Q: The target is a phage protein with this sequence: MEKSQFEELKNGVQEIIDLMVAKDTKAANNKLLEVSEKLDEFLDHTDEDDDLIEISKYQVLINQLFQKINPEEEGE

The starting binder is an antibody Fv with a heavy chain (HC) and a light chain (LC): VH: QVQLQESGAGLVKPSETLSLTCGVAGGSISGNDWSWIRQPPGKGLEWIGEILLEIITNYNPSLKSRVTISVDTSKSQFSLKLSSVTAADTAVYYCARILRTRKDIGTFDYWGQGTLVTVSS VL: DIQMTQSPSILSASVGDRVTITCRASQSIDGYLAWYQQKPGKAPTLVIYDASSLHSGVPSRFSGTESGTEFTLTISSLQPDDFATYYCQQSLAVPTTFGQGTKLEIK

A model of the two together, with the target as the first chain:
């Protein structure tokens, strides 16, 4: 994995957060899906341990953002 | 258990930079999420910002242009810098660990004891 | 920003009382809410996370509920250790924001 690819992922996650702060949840979700697809692509094309560890951190962040954008309905 | 301790100058001159460090003991800096929160004397709590998994920083928009949060894993520390301070920045400053739950990365389960920073000429 | 409004500002009660503290969000926060206890001169401590989940080591007399944008912290039988200031916090949106606090005092 190239360092610029991880910088691209970081910038993508930051953009999702910035869109959520701007309350543009539709754009945030579209960007989230884009970053998630890029993560899946990187995961499919790497088997280096250090890269896999770094990818897993991005997966944690994306999963948390996904839940905030697409919250489960809770009983009242 | 995890223990957090704020350190830094308790007195800062107006227009200068407030600089604090949080020492982390009994746990790892890596793989965790960290935050700074402040409380003006006799008032409520204000979130300053966070650093998530050493990757993403989020700052309160009201402070964003003046705030930097960073991690030094070799020293088991994370830090806060707040530039161009005024009297309005006088507060008790807390460092905290963010609890990661199934639902959320956003609540604070361990806090430092707090350190008063006074902005005074 | 999401505003969190607590009521009452001050609550006077006796040991053994059932007390309820209310926090209202200015918009839906989907259960992204925590409650903290703070004693004078001390840091806050986490009581409830995710609206209704009890943090480790917190007595079972504490509970949290959610109804729409209204959240409650209930202490079923007040103990001497429970006199403190309580804060709610929403964690759905940046910036995360706190209520203004409820001081629970001995009557």
């Amino acid at each position: 994995m190239e360092k610029s690819q991880f910088e691209e992922l970081k910038n993508g996650v930051q953009e999702i957060i910035d869109l959520m702060v701007a309350k543009d949840t539709k754009a945030a979700n579209n960007k989230l899906l884009e970053v998630s697809e890029k993560l899946d692509e990187f995961l499919d094309h790497t088997d280096e341990d250090d890269d896999l560890i770094e990818i897993s951190k991005y997966q944690v962040l994306i999963n948390q953002l996904f839940q905030k954008i697409n919250p489960e309905e809770e009983g009242e | 258990q995890v223990q957090l301790q704020e350190s830094g100058a308790g007195l800062v001159k107006p227009s200068e930079t407030l600089s604090l460090t949080c020492g982390v003991a009994g746990g790892s800096i890596s793989g965790n999420d960290w935050s700074w929160i402040r409380q003006p004397p006799g008032k409520g709590l204000e979130w300053i910002g966070e650093i998530l998994l050493e990757i993403i920083t989020n700052y309160n928009p009201s402070l964003k242009s003046r705030v930097t949060i960073s991690v030094d894993t070799s020293k088991s520390q994370f830090s806060l810098k707040l530039s161009s301070v005024t009297a309005a920045d006088t507060a008790v400053y807390y460092c905290a660990r963010i609890l990661r739950t199934r639902k959320d990365i956003g609540t604070f389960d361990y806090w430092g004891q707090g350190t008063l920073v006074t902005v005074s000429s | 920003d999401i505003q969190m409004t607590q009521s009452p500002s001050i609550l006077s009660a006796s040991v053994g009382d059932r007390v309820t503290i209310t926090c209202r969000a200015s918009q839906s926060i989907d259960g992204y809410l925590a409650w903290y206890q703070q004693k004078p001169g001390k840091a806050p401590t986490l009581v409830i996370y995710d609206a209704s989940s009890l943090h480790s080591g917190v007595p079972s007399r504490f509970s949290g509920t959610e109804s729409g944008t209204e959240f409650t912290l209930t202490i079923s039988s007040l103990q001497p250790d429970d006199f403190a200031t309580y804060y709610c916090q929403q964690s759905l949106a940046v910036p995360t924001t706190f209520g203004q606090g409820t001081k629970l005092e001995i009557k």

Where do they meet?

A: On a mostly helical surface. With each chain numbered sequentially, HC CDR2 covers target V13, I17, K57, Y58, V60 and L61, a largely hydrophobic patch. HC CDR3 meets the polar target residues Q64, Q67 and K68, while the LC reaches target V21, K68 and the loop residue P71. All structures and binding effects here are model predictions, not experimental findings.

Q: Call the best design so far the parent. Is binding increased, decreased or unchanged when the starting design takes HC I55E, HC D104Y and LC D30W together?

A: Greatly decreased, by prediction. In the parent, HC I55 lies against target K57, Y58 and L61, HC D104 forms a salt bridge with target K68, and LC D30 touches target P71. The variant cannot be placed reliably. Adding charge to a hydrophobic contact and removing a salt bridge could both hurt, but no single swap can be blamed.

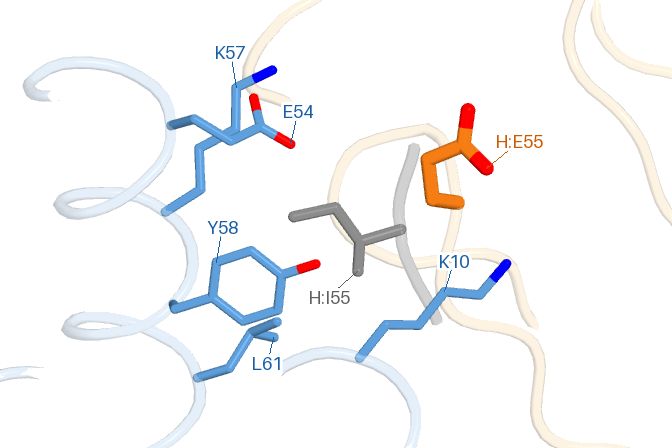
HC I55E is overlaid on the parent's pose, with the old side chain gray, the new one orange and target K10, E54, K57, Y58 and L61 blue. In every panel, a dashed line is a polar contact in that particular model; the description keeps to bonds found in a majority of the models.

Q: Does binding get worse or better with HC L53P?

A: Worse, the prediction says. The leucine rests against target K57, V60 and L61, whereas the proline design has no dependable pose. Proline offers less reach and restricts the backbone, so it may distort the loop.

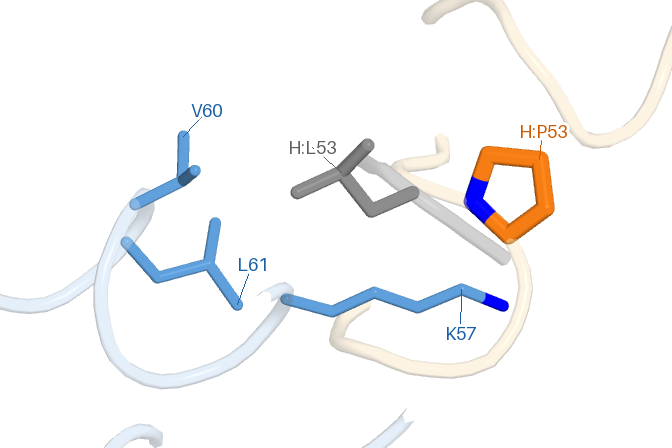
HC L53P is overlaid on the parent's pose beside target K57, V60 and L61.

Q: Does LC V94I compromise recognition of the target?

A: No, predicted recognition improves, and this design becomes the parent. Both side chains contact target V21 from LC CDR3. Isoleucine keeps valine's branched shape and adds a carbon, which probably fills that hydrophobic contact better.

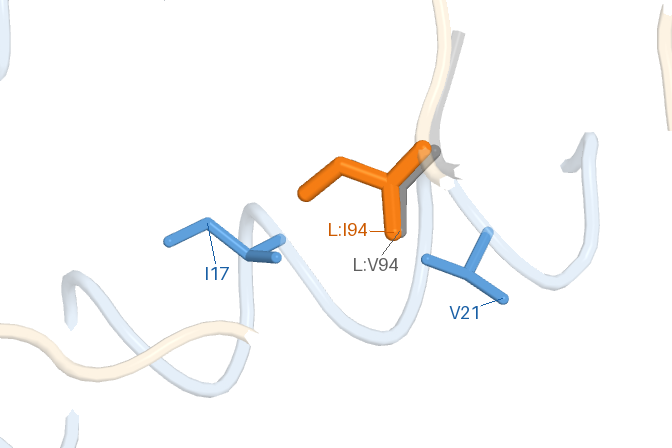
LC V94I is shown with target I17 and V21.

Q: What is the net effect of altering that parent with LC I94D?

A: A large net loss in predicted binding. Where isoleucine sits against target V21, aspartate only grazes V21 and I17. A carboxylate is costly to strip of water, and these nonpolar neighbors presumably offer nothing in return.

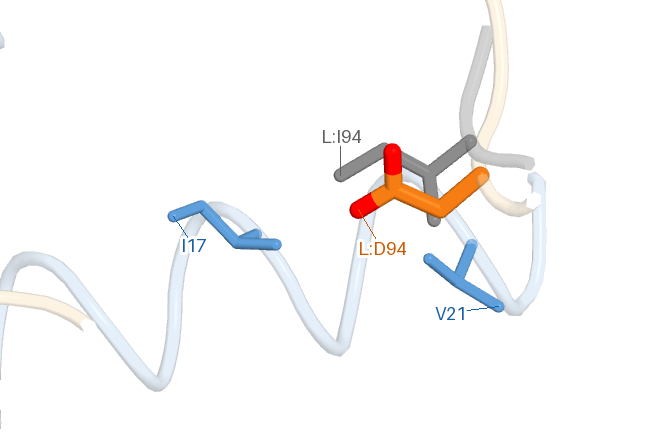
LC I94D is shown with target I17 and V21.

Q: If we introduce HC L53H, HC D104G and LC D30K, should the binder improve?

A: No, expect a steep decline. The original residues contact the target's K57 to L61 stretch, K68 and P71, respectively, and the variant's placement is too uncertain to assign new contacts. A more polar HC 53 and a flexible, uncharged HC 104 may contribute, but the effects cannot be separated.

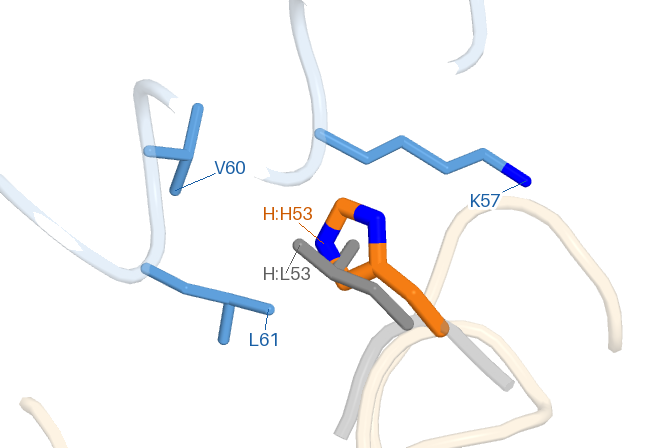
HC L53H is overlaid on the parent's pose near target K57, V60 and L61.

Q: How would you classify the effect of HC L53V, HC D104N and LC D30F on binding?

A: Decreased, as modelled. The shorter valine keeps target K57 and L61 but misses V60. Neutral HC N104 loses the salt bridge to target K68 and finds no stable partner. LC F30 still meets target P71, and HC I55 gains target K10. The losses seem to outweigh that gain, though no swap is isolated.

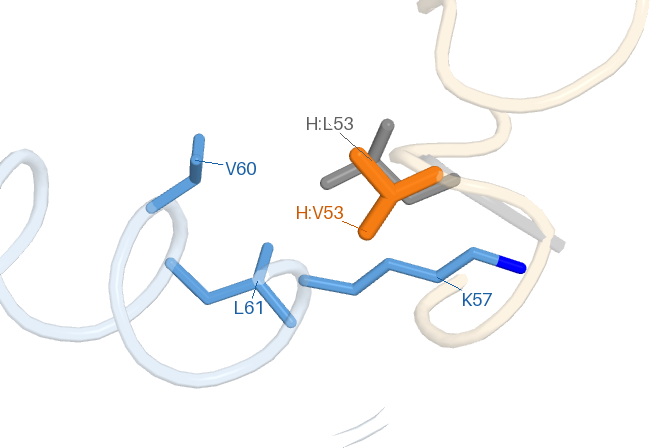
HC L53V is shown with target K57, V60 and L61.

Q: Is binding worse or better with HC L53F?

A: Most likely neither, by prediction, so the parent stays. Phenylalanine keeps target K57 and L61 but not V60. HC I55 trades target L61 for K10, HC E54 loses its salt bridge to target K57, and LC D30 nears the like charge of target E72. The site apparently accommodates a larger hydrophobe by rearranging, without benefit.

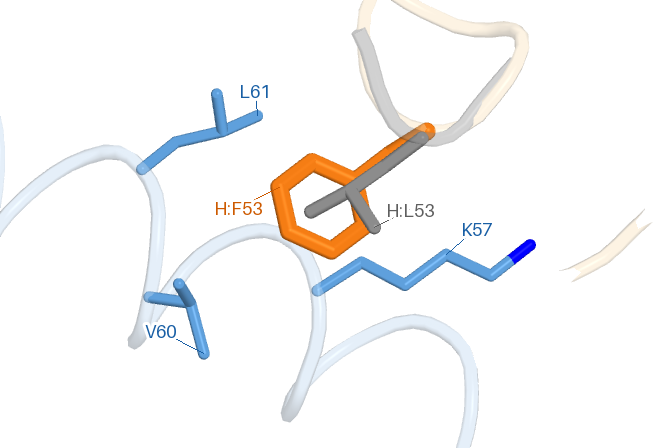
HC L53F is shown with target K57, V60 and L61.

Q: Does LC D30T compromise recognition?

A: No, predicted recognition is essentially unaffected, and the swap is not kept. Threonine touches target P71 from LC CDR1 as aspartate does, while HC N58 loses contact with target I17. Resting against the proline ring seems not to need a charge.

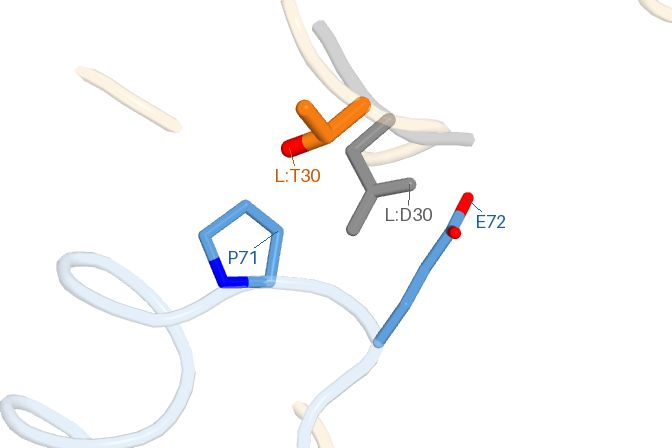
LC D30T is shown with target P71 and E72.

Q: What is the net effect of LC D30N?

A: No meaningful net effect is predicted, so aspartate stays. Asparagine has nearly the same shape without the charge and preserves the contact with target P71, again suggesting a tolerant position.

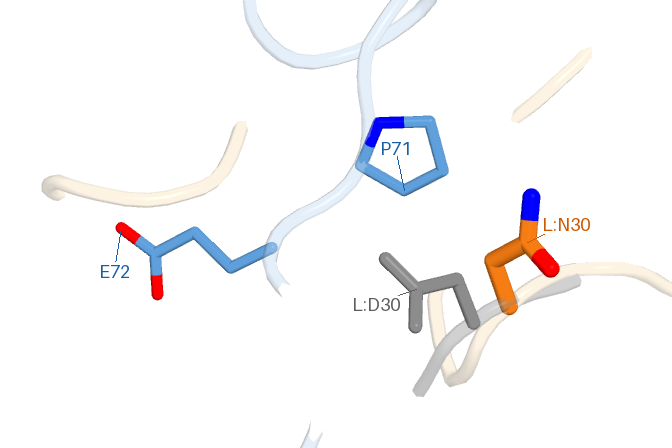
LC D30N is shown with target P71 and E72.

Q: Should we expect HC I56M to improve the binder?

A: No, expect a large decline. Isoleucine contacts target V13, and methionine reaches Q14 and I17 as well, so the contacts alone do not explain the result. Possibly the stiffer, branched isoleucine supports HC CDR2 better than a long, flexible chain does.

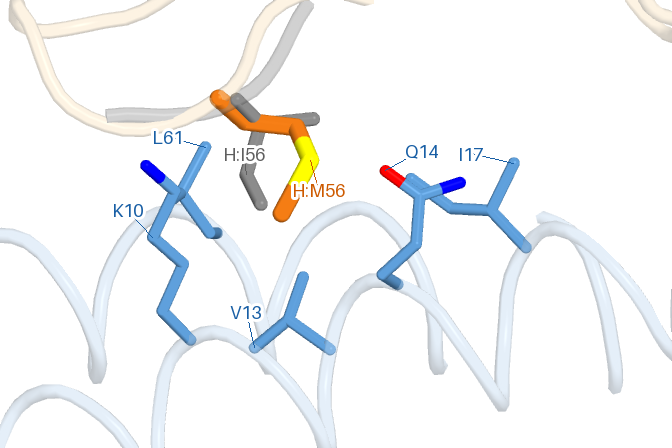
HC I56M is shown with target K10, V13, Q14, I17 and L61.

Q: Classify HC L52V, HC K103Y and LC I94W together: is binding increased, decreased or unchanged?

A: Decreased, in the prediction. HC V52 only skims target L61, which leucine contacts properly. HC Y103 settles against target Q64 and Q67, which lysine hardly reaches, and LC W94 spreads beyond target V21 to I17, M20 and K68.

The binder also shifts. It gains contacts, including a salt bridge from HC K64 to target D18, but HC I105, LC D30 and LC Y32 lose their packing against target Q64, P71 and K68, respectively. The added bulk may win local contact at the expense of the overall fit.

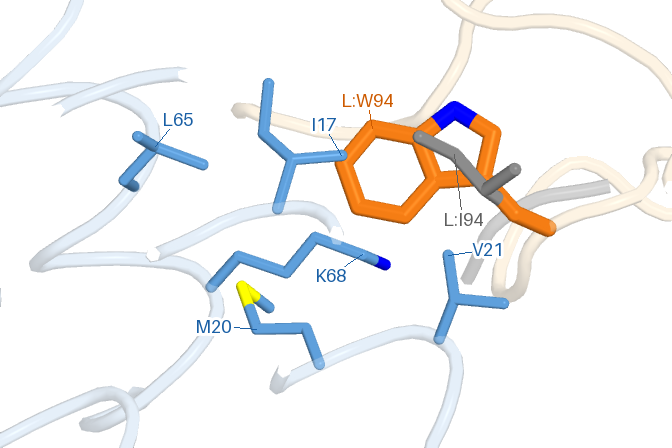
LC I94W is shown with target I17, M20, V21, L65 and K68.

Q: Can you tell me whether binding gets worse or better with HC I55L?

A: Much worse, by prediction. Isoleucine contacts target K57, Y58 and L61, while leucine retains only Y58. The two are isomers, so shape is the likely cause: isoleucine branches at the beta carbon, next to the backbone, and leucine branches one carbon further out.

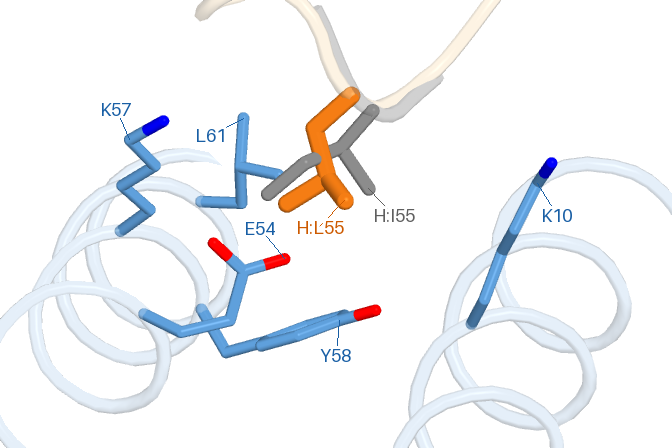
HC I55L is shown with target K10, E54, K57, Y58 and L61.

Q: Do HC I105L, LC Y32R and LC L92K together compromise recognition?

A: Yes, predicted recognition is severely compromised. In the parent, HC I105 lies against target Q64 and makes a backbone hydrogen bond to it, while LC Y32 and L92 flank target K68. No trustworthy pose emerges for the variant. Positive charges around a lysine could repel it, though the HC swap may also matter.

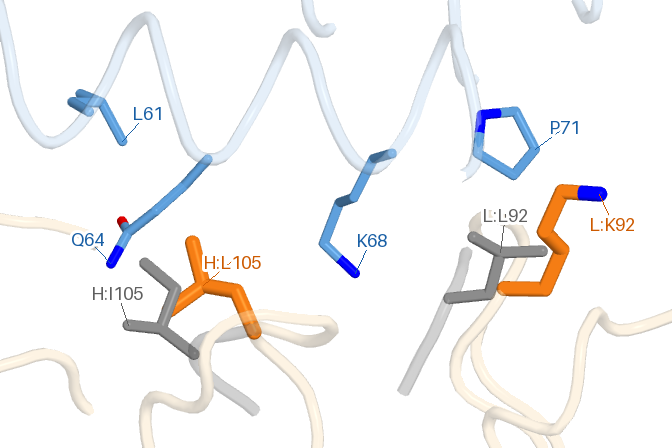
HC I105L and LC L92K are shown with target L61, Q64, K68 and P71.

Q: What is the net effect of HC T101W, D104L and I105Y?

A: A large net loss in computed binding. In the parent, HC T101 brushes target Q64, HC I105 engages it closely, and HC D104 pairs with target K68. The new contacts are unknown because the pose is uncertain. Two large rings and a leucine may crowd CDR3 and suit this polar surface poorly.

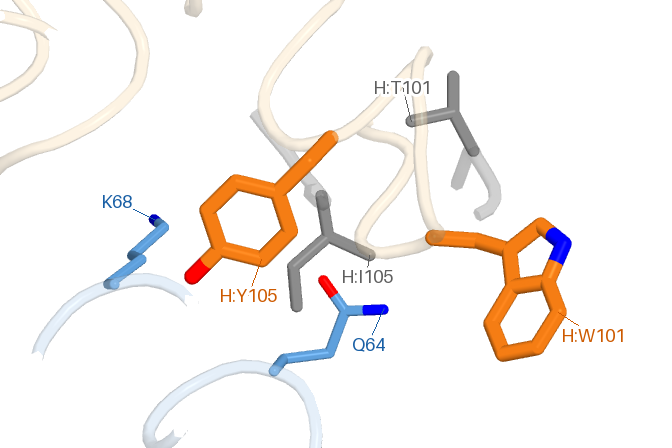
HC I105Y and T101W are overlaid on the parent's pose near target Q64 and K68.

Q: If we introduce HC I55T, should the binder improve?

A: Yes, a large improvement is expected, and this becomes the parent. Threonine gives up target K57, Y58 and L61 and meets K10. HC L53 takes over target Y58, HC I56 gains target Q14, and HC T57 makes a backbone hydrogen bond to that glutamine. In exchange, HC L52 loses target L61, HC L53 loses target V60, and the salt bridge from HC E54 to target K57 goes.

Threonine keeps the beta branch that leucine lacks, but is smaller and more polar than isoleucine. That may let the loop settle toward the target helix bearing K10 and Q14.

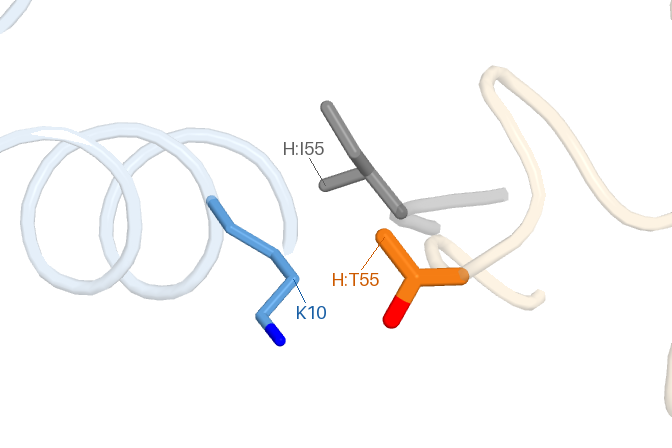
HC I55T is shown beside target K10, with the old binder overlaid on the new pose.

Q: With that parent, is binding increased, decreased or unchanged by LC Y32G?

A: Sharply decreased, as modelled. The tyrosine lies against target K68, and glycine makes no lasting contact. HC I105 picks up that lysine, but HC D104 loses its salt bridge to it. The ring probably provides a platform for the lysine's long hydrocarbon stem.

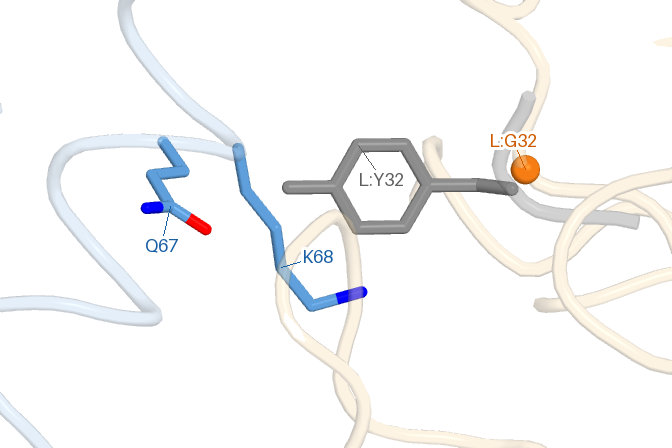
LC Y32G is shown with target Q67 and K68.

Q: Does LC D30N make binding worse or better now that HC T55 is present?

A: Most likely neither, by prediction, and the parent is retained. Both residues touch target P71 and hydrogen-bond to the backbone of target E72, although asparagine no longer packs against E72. An amide can evidently serve about as well as the acid.

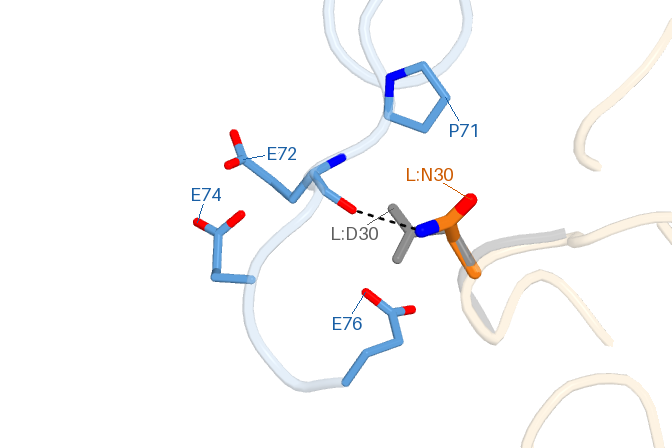
LC D30N is shown with target P71, E72, E74 and E76.

Q: Do HC N58L, HC R102D and LC L92F together compromise recognition?

A: No, predicted recognition improves, and all three are kept. HC L58 retains the contact with target I17, now with a matching nonpolar side chain. HC D102 makes a backbone hydrogen bond to target Q67, which arginine only grazes. LC F92 stays against target K68, adds a backbone hydrogen bond to it and reaches target P71.

HC L52 also regains target L61, while HC D104 loses its salt bridge to target K68 and LC D30 its packing against target E72. Any of the three swaps could drive the gain.

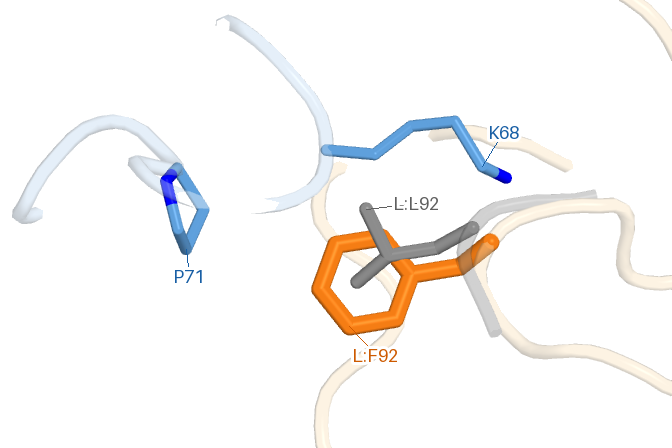
LC L92F is shown with target K68 and P71.

Q: Which design is best overall?

A: The one carrying HC I55T, N58L and R102D with LC L92F and V94I. It is predicted to bind far better than the start, and its interface is modelled with confidence.

Its sequence is: VH: QVQLQESGAGLVKPSETLSLTCGVAGGSISGNDWSWIRQPPGKGLEWIGEILLETITLYNPSLKSRVTISVDTSKSQFSLKLSSVTAADTAVYYCARILRTDKDIGTFDYWGQGTLVTVSS VL: DIQMTQSPSILSASVGDRVTITCRASQSIDGYLAWYQQKPGKAPTLVIYDASSLHSGVPSRFSGTESGTEFTLTISSLQPDDFATYYCQQSFAIPTTFGQGTKLEIK

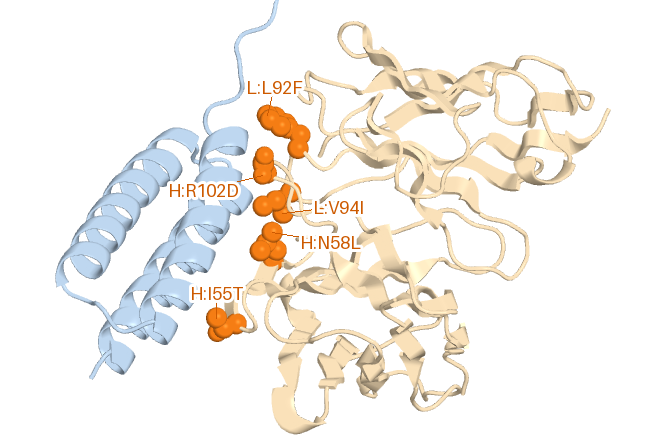
The final complex shows the target in pale blue and the binder in pale orange, with side chains that differ from the start as orange spheres.

Q: What does this target want from a binder?

A: Over its hydrophobic surface, the predictions favor well-fitted nonpolar side chains: HC L52 and L53 around target L61, HC I56 at target V13, and LC I94 at target V21. At HC 55 they favor small, beta-branched threonine beside target K10. Around target K68 they favor an aromatic ring at LC 32, with backbone hydrogen bonds from LC CDR3, while HC CDR3 bonds to target Q64 and Q67 and rests I105 against Q64. HC L58, HC D102 and LC F92 are supported only as a group. LC 30 tolerates small neutral polar residues, and the salt bridges appear dispensable, since each disappears in an improved design.

The predictions disfavor proline at HC 53, leucine at HC 55, methionine at HC 56, glycine at LC 32 and aspartate at LC 94. Less certainly, because those swaps come in combinations, they disfavor positive charges beside target K68 and bulky rings in HC CDR3. Overall, they favor matching the surface's shape over simply touching more of it.